Target, a response regulator transcription factor from Bacillota (possibly a single domain of it): MINILIVEDEKNISELIKINLTDSGYHCICAYDGGAAAEMIDSGSFDLILLDIMLPVINGYELLEYIRPRDIPVICITARAGVEDRVKGLKLGADDYLVKPFEIVELLARVESVLRRNKKSDRFHEIADPRIN

Starting antibody Fv: VH: QVQLQESGAEVMKPGASVKISCKATGYTFTDYTMEWMKQRPGGGLEYIGEIQPLVGYTYYNEKFKGKATFTADTSSNTAYMQLSSLTSEDSAVYYCAREDQGLDYWGQGTTLTVSS VL: DIELTQSPATLSVTPGDSVSLSCRASQSILILLHWYQQKSHEPPRLLIKYASKLESGIPSRFSGSGSGTDFTLSINSVETEDFGMYFCGQSSSLSETFGGGTKLEIK

Folding the sequences together gives this model.
């Protein structure tokens, strides 16, 4: 089972992401601030982190630096679309970047793509039968 | 096979404190948030708050801050709610429930009666 | 807090009737609305999650619809075991709330 940590301070957004990922066969845990996220990363085992850069308390870029040595794929989510923000996230080790507002199908496609690139795609045989293709 | 077993009914005097337990079986306790609800006679449900057992993250409804305190013991897969400074307004049935796309499993309820 | 208003407060029906119960939110909660049934002396039971998803083990005569602020629970051909209280609950905000309930009773 693929375990995803969702780091998002707006519960309604976090819940909508969780619904759609759970429907796709992922298990999700939500953290509503960077401190809780850091503690969950230390205590749990995650295959992917969805990270809102605009977090209260702990800066999302600081959390990204915290995640970097753990070799966990990260998709950054933000309302900021500037090239500088995207470059900063990628230089700090983010695997992909998603700008709010986003379509859920785009989120799902990026999750699948990042997991595939990081050799987590073997779990996707349970979600999509590759023998049919 | 998911089961939430709450502690038994309590009769308490005003000013006392009580600790209600909720023992979880049949699933990985730390993977799910546990929520607590109050139901007074007349049927209305009130959300008290929640605890995520992996790290002990808590959130309290403002109405219950200072009244309710949550803890969790991951070695016994048990969540706890303590109610302090009891009054007759605290007389109710109290539920724990697991959060997983709604409140999918509920404890049987703990009846608390506060009387002098 | 997000207020949930259920109507009617009481619904008297004969087994075999089809009914609809309303839940209205004071602000948009998207689809983050769940329906619960509670029979006398029992805990609530989850029926419908996320406005319209039927919970495993719940009979297909139950269905849910709506989004935003207006939500409906429908029971097609009420059975005797369906009488009891029905609550809606929202998970859109950290401070979750429940509706006041609808009592479904035999006519």
């Amino acid at each position: 089972m693929i375990n995803i940590l969702i780091v998002e301070d707006e519960k309604n957004i976090s819940e909508l992401i969780k619904i759609n990922l759970t429907d796709s066969g992922y298990h999700c845990i939500c953290a509503y601030d960077g401190g809780a996220a850091a503690e969950m990363i230390d205590s749990g085992s995650f295959d992917l982190i969805l990270l809102d850069i605009m977090l209260p308390v702990i800066n999302g870029y600081e959390l990204l630096e915290y995640i970097r040595p753990r070799d966990i794929p990260v998709i950054c989510i933000t309302a900021r679309a500037g090239v500088e923000d995207r470059v900063k996230g990628l230089k700090l080790g983010a695997d992909d970047y998603l700008v709010k507002p986003f379509e859920i199908v785009e989120l799902l496609a990026r999750v699948e793509s990042v997991l595939r690139r990081n050799k987590k795609s073997d779990r996707f045989h349970e979600i999509a039968d590759p023998r049919i293709n | 096979q998911v089961q939430l077993q709450e502690s038994g009914a309590e009769v308490m005097k005003p000013g006392a404190s009580v600790k209600i337990s909720c023992k979880a079986t049949g699933y990985t306790f730390t993977d799910y948030t546990m929520e607590w609800m109050k139901q007074r006679p007349g049927g209305g449900l009130e959300y008290i708050g929640e605890i995520q057992p992996l790290v002990g993250y808590t959130y309290y409804n403002e109405k219950f801050k200072g009244k309710a305190t949550f803890t969790a013991d991951t070695s016994s897969n048990t969540a706890y709610m303590q109610l302090s400074s009891l009054t007759s307004e605290d007389s109710a049935v109290y539920y724990c429930a697991r959060e997983d796309q709604g409140l999918d499993y509920w404890g049987q309820g703990t009846t608390l009666t506060v009387s002098s | 807090d997000i207020e949930l208003t259920q109507s009617p407060a009481t619904l008297s029906v004969t087994p075999g009737d089809s009914v609809s119960l309303s839940c209205r939110a004071s602000q948009s909660i998207l689809i983050l609305l769940h329906w619960y049934q509670q029979k006398s002396h029992e805990p609530p039971r989850l029926l419908i999650k996320y406005a319209s998803k039927l919970e495993s083990g719940i009979p297909s005569r139950f269905s849910g619809s709506g989004s935003g602020t207006d939500f409906t629970l429908s029971i097609n051909s009420v059975e005797t075991e369906d009488f009891g209280m029905y609550f809606c609950g929202q998970s859109s905000s950290l401070s979750e709330t429940f509706g006041g309930g609808t009592k479904l009773e035999i006519k």

The site comprised a helical stretch of the target from K11 to D23, a strand around H27, and the region from Y32 to F46, which includes a second helix bearing A36, E39 and M40. VL and CDR-H3 lay along the first helix, CDR-H1 met the strand, and CDR-H2 covered the second helix. Residues are numbered sequentially along each chain, not by an antibody scheme. All structures and binding effects described here were computed and would need confirmation by experiment.

The first candidate carried VL K53Y, at a CDR-L2 lysine that formed a salt bridge with target D23. The mutation left the predicted hold on the target far looser than that of the starting design, which remained the reference. No reliable bound arrangement emerged, so the contacts of the tyrosine could not be read. The likely cause was the loss of a positive partner for D23, perhaps compounded by the bulk of a rigid ring.

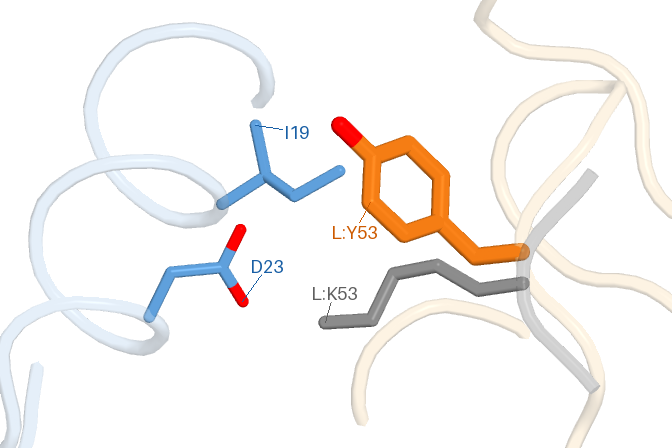
VL K53Y is shown with target I19 and D23, with the old side chain in gray, the new one in orange and target residues in blue. Only one of the repeated predictions is pictured each time, with dashes for its possible hydrogen bonds; only those that persist from model to model count as bonds in the text.

VH Y57K replaced a CDR-H2 tyrosine that rested against target Y32. This candidate was predicted to bind much less strongly than the reference and was dropped. The Fv could not be placed on the target with confidence. A flexible, charged side chain was probably a poor substitute for the nonpolar surface of the ring, even with the acidic target D33 in the vicinity.

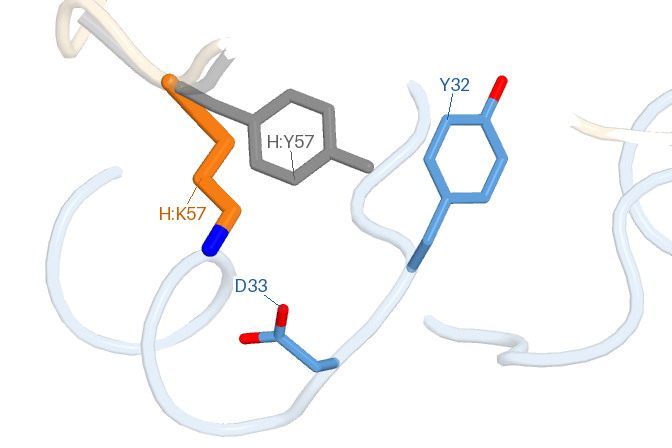
VH Y57K is shown with target Y32 and D33.

VL K53R exchanged the lysine paired with target D23 for arginine. The computed outcome was positive for binding, and this candidate became the reference. The salt bridge persisted, although VL I31 lost its contact with target L16. Arginine keeps the charge that tyrosine lacked, and its longer reach and broad guanidinium group may have engaged the carboxylate more favorably than lysine did.

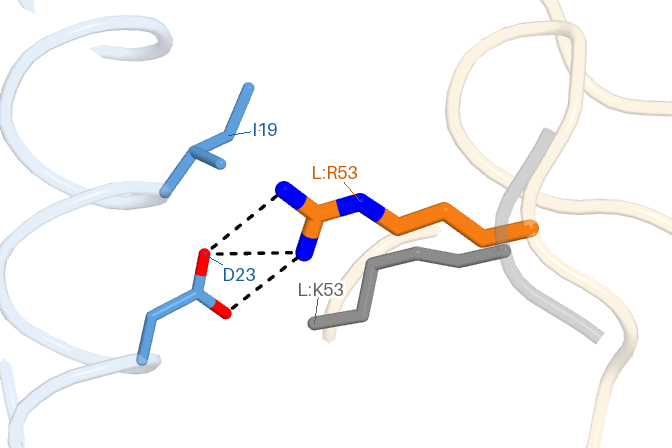
VL K53R is shown with target I19 and D23.

VH L54A shortened a CDR-H2 leucine that lay against target G44 in the new reference. The modelled hold on the target loosened, and the leucine was kept. Alanine only grazed target S43, and a new hydrogen bond from VH Q52 to the backbone of target C30 did not make up the difference. A methyl group was presumably too small to fill the space at the end of the second helix.

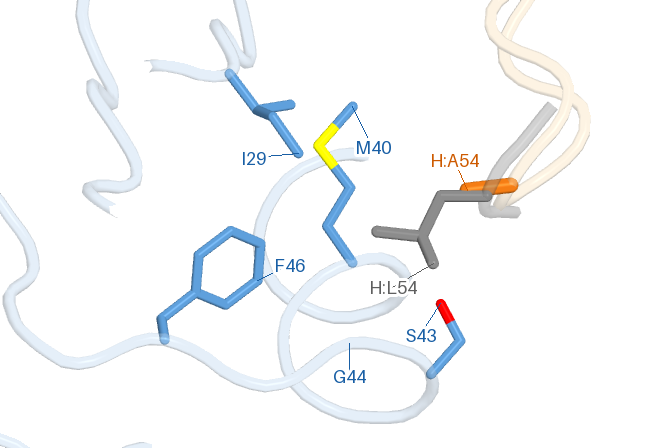
VH L54A is shown with target I29, M40, S43, G44 and F46.

VH Y57I put a branched aliphatic residue in place of the tyrosine, which then contacted target Y32 and A36. The candidate was predicted to bind about as strongly as the reference and was not adopted. Isoleucine kept A36, gave up Y32 and reached E39 and M40 on the target. One patch of packing seemed to have been traded for another. Together with the lysine result, this suggested that hydrophobic character mattered more here than aromaticity.

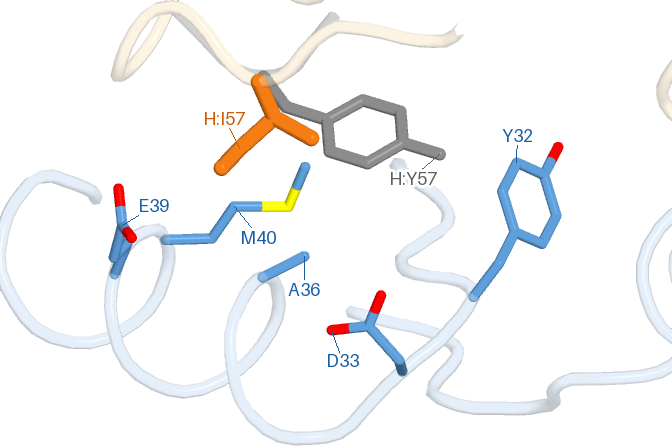
VH Y57I is shown with target Y32, D33, A36, E39 and M40.

VH D31G removed the side chain of a CDR-H1 aspartate that leaned on target H27 and also hydrogen-bonded to it through the backbone. The computed comparison favored the mutation, which joined VL K53R in the reference. Glycine preserved the hydrogen bond and lost the packing, so the contacts alone did not explain the gain. It may have eased the loop conformation or avoided the cost of partly burying a carboxylate.

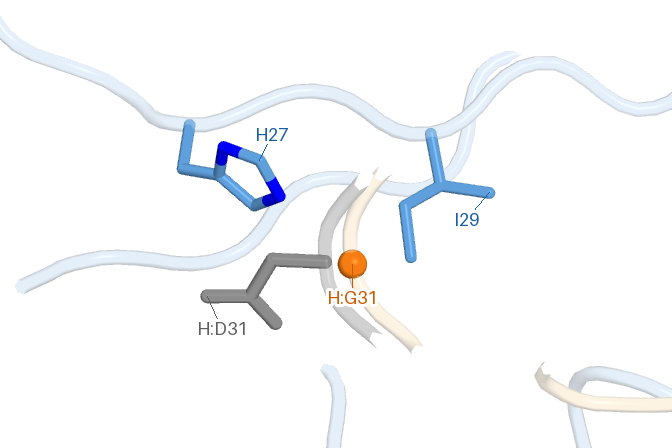
VH D31G is shown with target H27 and I29.

The next candidate combined VH G31Q/VL Y50W. The glycine made the backbone hydrogen bond to target H27, while the CDR-L2 tyrosine hydrogen-bonded to target E15 and sat against I19. The pair left the predicted hold far looser, and neither mutation was retained. The complex had no dependable geometry to inspect. The larger indole may have crowded the helix, or glutamine may have undone the benefit of glycine, but the two effects could not be separated.

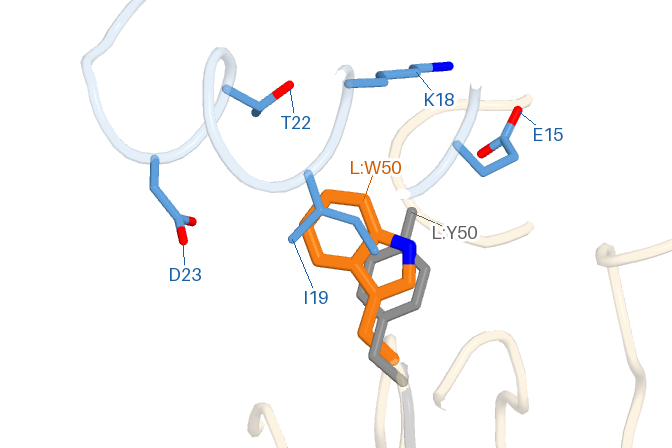
VL Y50W is shown with target E15, K18, I19, T22 and D23.

VL L32G stripped away a CDR-L1 side chain that touched target N12 and E15. This candidate was expected to bind less strongly than the reference and was set aside. Glycine made no persistent contact, and the interface shifted around it: VL L30, I31 and Y50 gained packing against target N12, L16 and E15, respectively. Meanwhile VL S92 lost its backbone hydrogen bond to target N12, VL L94 parted from target K11, and VH Y57 parted from target Y32. The leucine therefore appeared to help seat the helix for the other loops as well as contacting it directly.

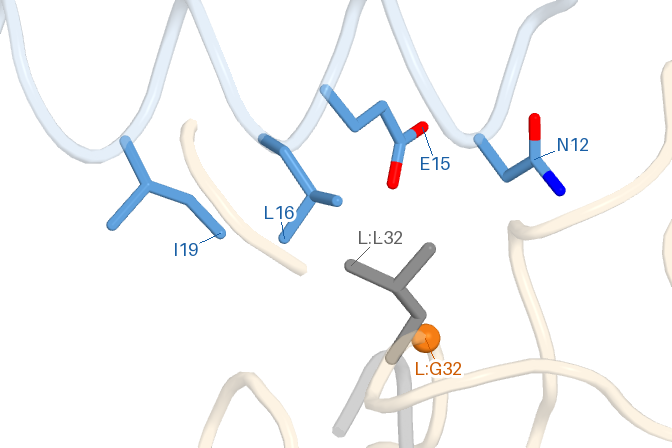
VL L32G is shown with target N12, E15, L16 and I19.

VL L30H altered another CDR-L1 leucine, one that contacted target L16. The computed effect on binding was essentially flat, and the reference was unchanged. Histidine maintained the contact, and VL L32 also reached target L16. Position 30 seemed able to supply this packing with either an aliphatic chain or a more polar ring.

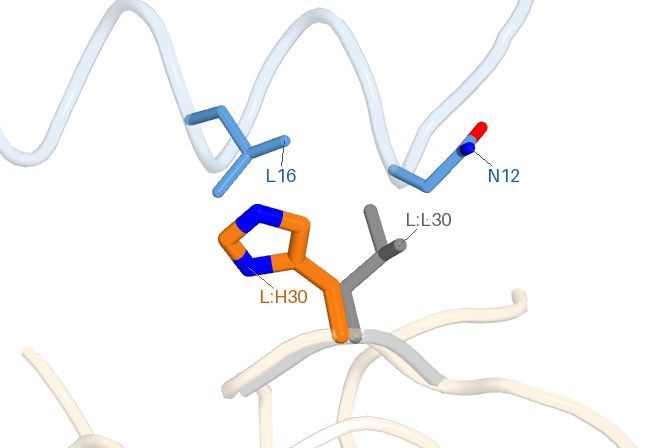
VL L30H is shown with target N12 and L16.

VL Y50F deleted the hydroxyl of the tyrosine that hydrogen-bonded to target E15 and covered I19. The predicted hold stayed about as it was, and tyrosine remained in the reference. Phenylalanine lost the hydrogen bond but still lay against I19. The bond probably contributed little on balance, as often happens when water can satisfy the same polar groups.

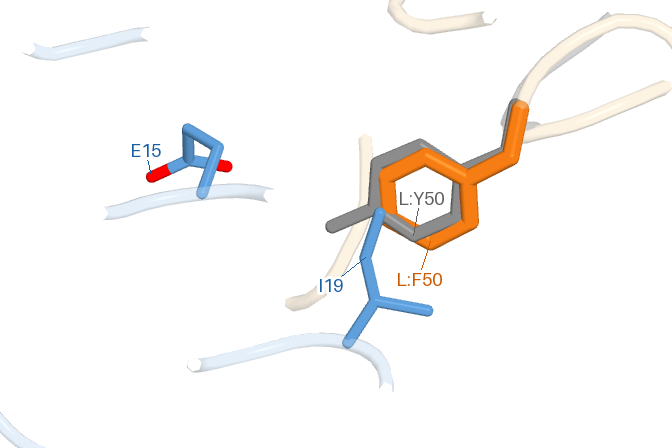
VL Y50F is shown with target E15 and I19.

VH L54Y enlarged the leucine that, in the current reference, nestled against target M40, S43 and G44. The candidate was predicted to bind far less strongly and was discarded. No well-defined binding mode was obtained. Since alanine had also been unfavorable, the site plausibly had a size preference, with leucine filling a space that could not accept a long, rigid phenol.

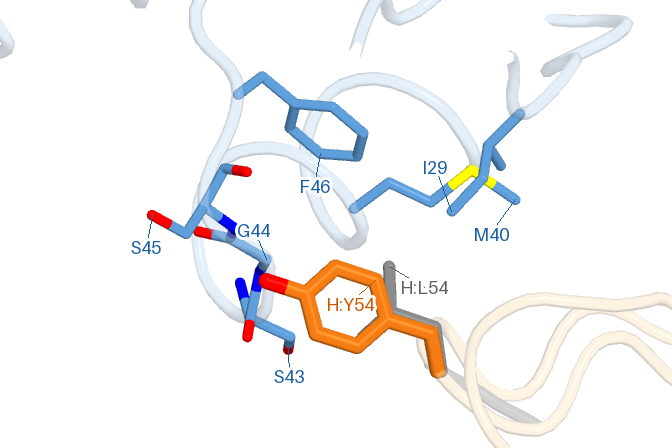
VH L54Y, laid onto the pose of the earlier design, is shown with target I29, M40, S43, G44, S45 and F46.

VL S92R changed a CDR-L3 serine whose backbone hydrogen-bonded to the backbone of target N12. The computed outcome was strongly negative for binding, and serine was kept. The placement of the Fv became too uncertain for contacts to explain the loss. A bond between main chains requires close approach, which a large, charged side chain might have obstructed.

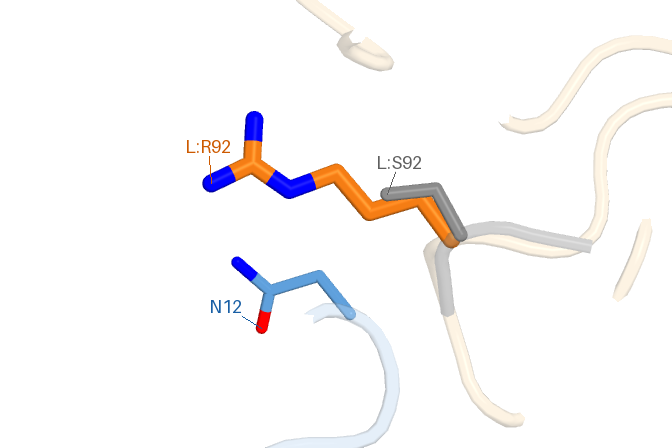
VL S92R is shown with target N12.

VH Q101T/VL S91V changed both CDR3 loops at once. The glutamine rested on target T22, and the serine only brushed target K11 and E15. The pair tightened the predicted hold, and both mutations entered the reference. Threonine retained the T22 contact, and valine packed against E15. In addition, the backbone of VH D100 formed a hydrogen bond to target K18, and VL I31 and L32 both gained contact with target L16. The compact, β-branched residues may have let the loops settle more closely around the helix, although neither mutation was examined alone.

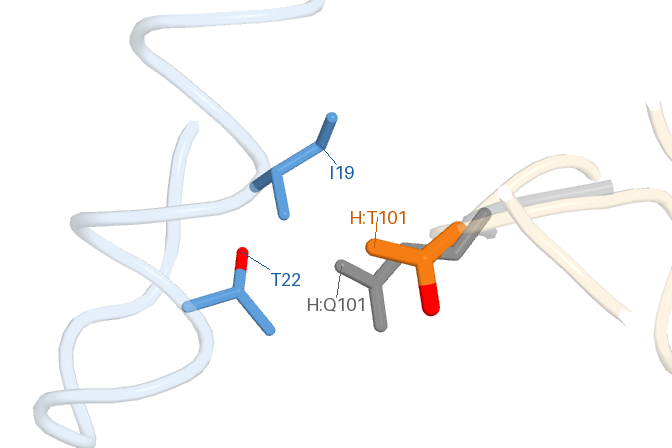
VH Q101T is shown with target I19 and T22.

VL Y50F/S92N altered the tyrosine that engaged target E15 and I19, along with the serine bonded through its backbone to target N12. This candidate was modelled as binding about as strongly as the reference and was not carried forward. Phenylalanine lay against both E15 and I19 without the hydrogen bond, asparagine kept the backbone bond to N12, and VL L32 lost contact with target E15. In this combination, position 92 thus accepted a modest polar residue, consistent with size or charge having been the difficulty with arginine.

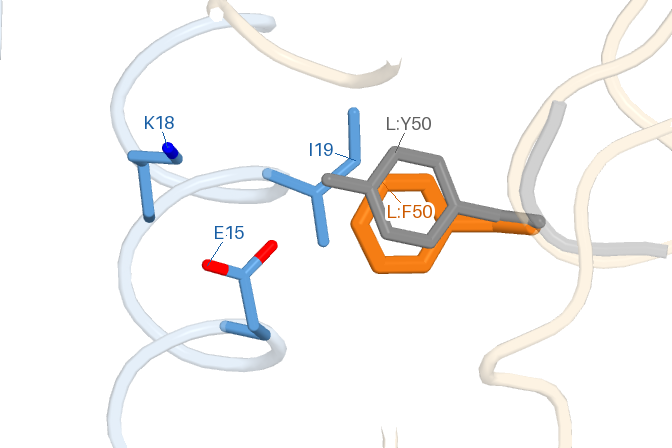
VL Y50F is shown with target E15, K18 and I19.

The best design overall carried VH D31G/Q101T and VL K53R/S91V. It was predicted to bind far better than the starting Fv, and its interface was modelled with confidence.

Final Fv: VH: QVQLQESGAEVMKPGASVKISCKATGYTFTGYTMEWMKQRPGGGLEYIGEIQPLVGYTYYNEKFKGKATFTADTSSNTAYMQLSSLTSEDSAVYYCAREDTGLDYWGQGTTLTVSS VL: DIELTQSPATLSVTPGDSVSLSCRASQSILILLHWYQQKSHEPPRLLIKYASRLESGIPSRFSGSGSGTDFTLSINSVETEDFGMYFCGQVSSLSETFGGGTKLEIK

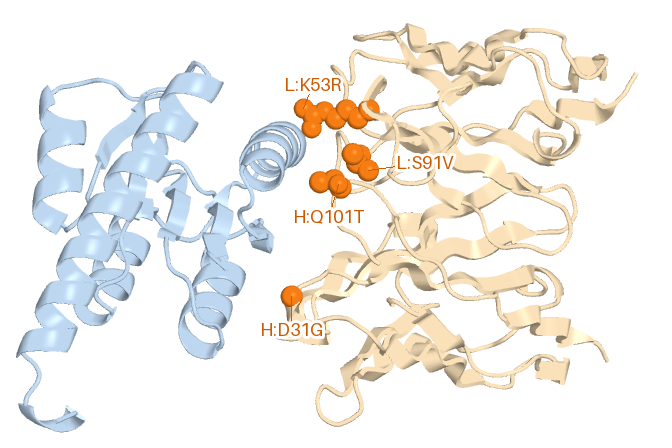
The whole final complex is shown with the target in pale blue, the binder in pale orange and the side chains that differ from the start as orange spheres.

Taken together, the predictions favored a binder that matched the charges along the target's first helix and packed closely between them. A cation at VL 53, preferably arginine, paired with target D23, while the unvaried VH E99 and VL E96 paired with target K18 and K11. Leucine at VL 32 and a tyrosine or phenylalanine ring at VL 50 covered the intervening surface around target E15, L16 and I19. VH T101 and VL V91 were favored as a pair, and a small polar residue at VL 92 preserved the backbone bond to target N12. Across the rest of the site, the preferences were glycine at VH 31 beside target H27, leucine at VH 54 against target M40, S43 and G44, and tyrosine or isoleucine at VH 57 over target A36.

The predictions argued against replacing the VL 53 cation with an aromatic ring, placing long positive side chains at VH 57 or VL 92, truncating VL L32, making VH 54 much smaller or larger, and combining glutamine at VH 31 with tryptophan at VL 50.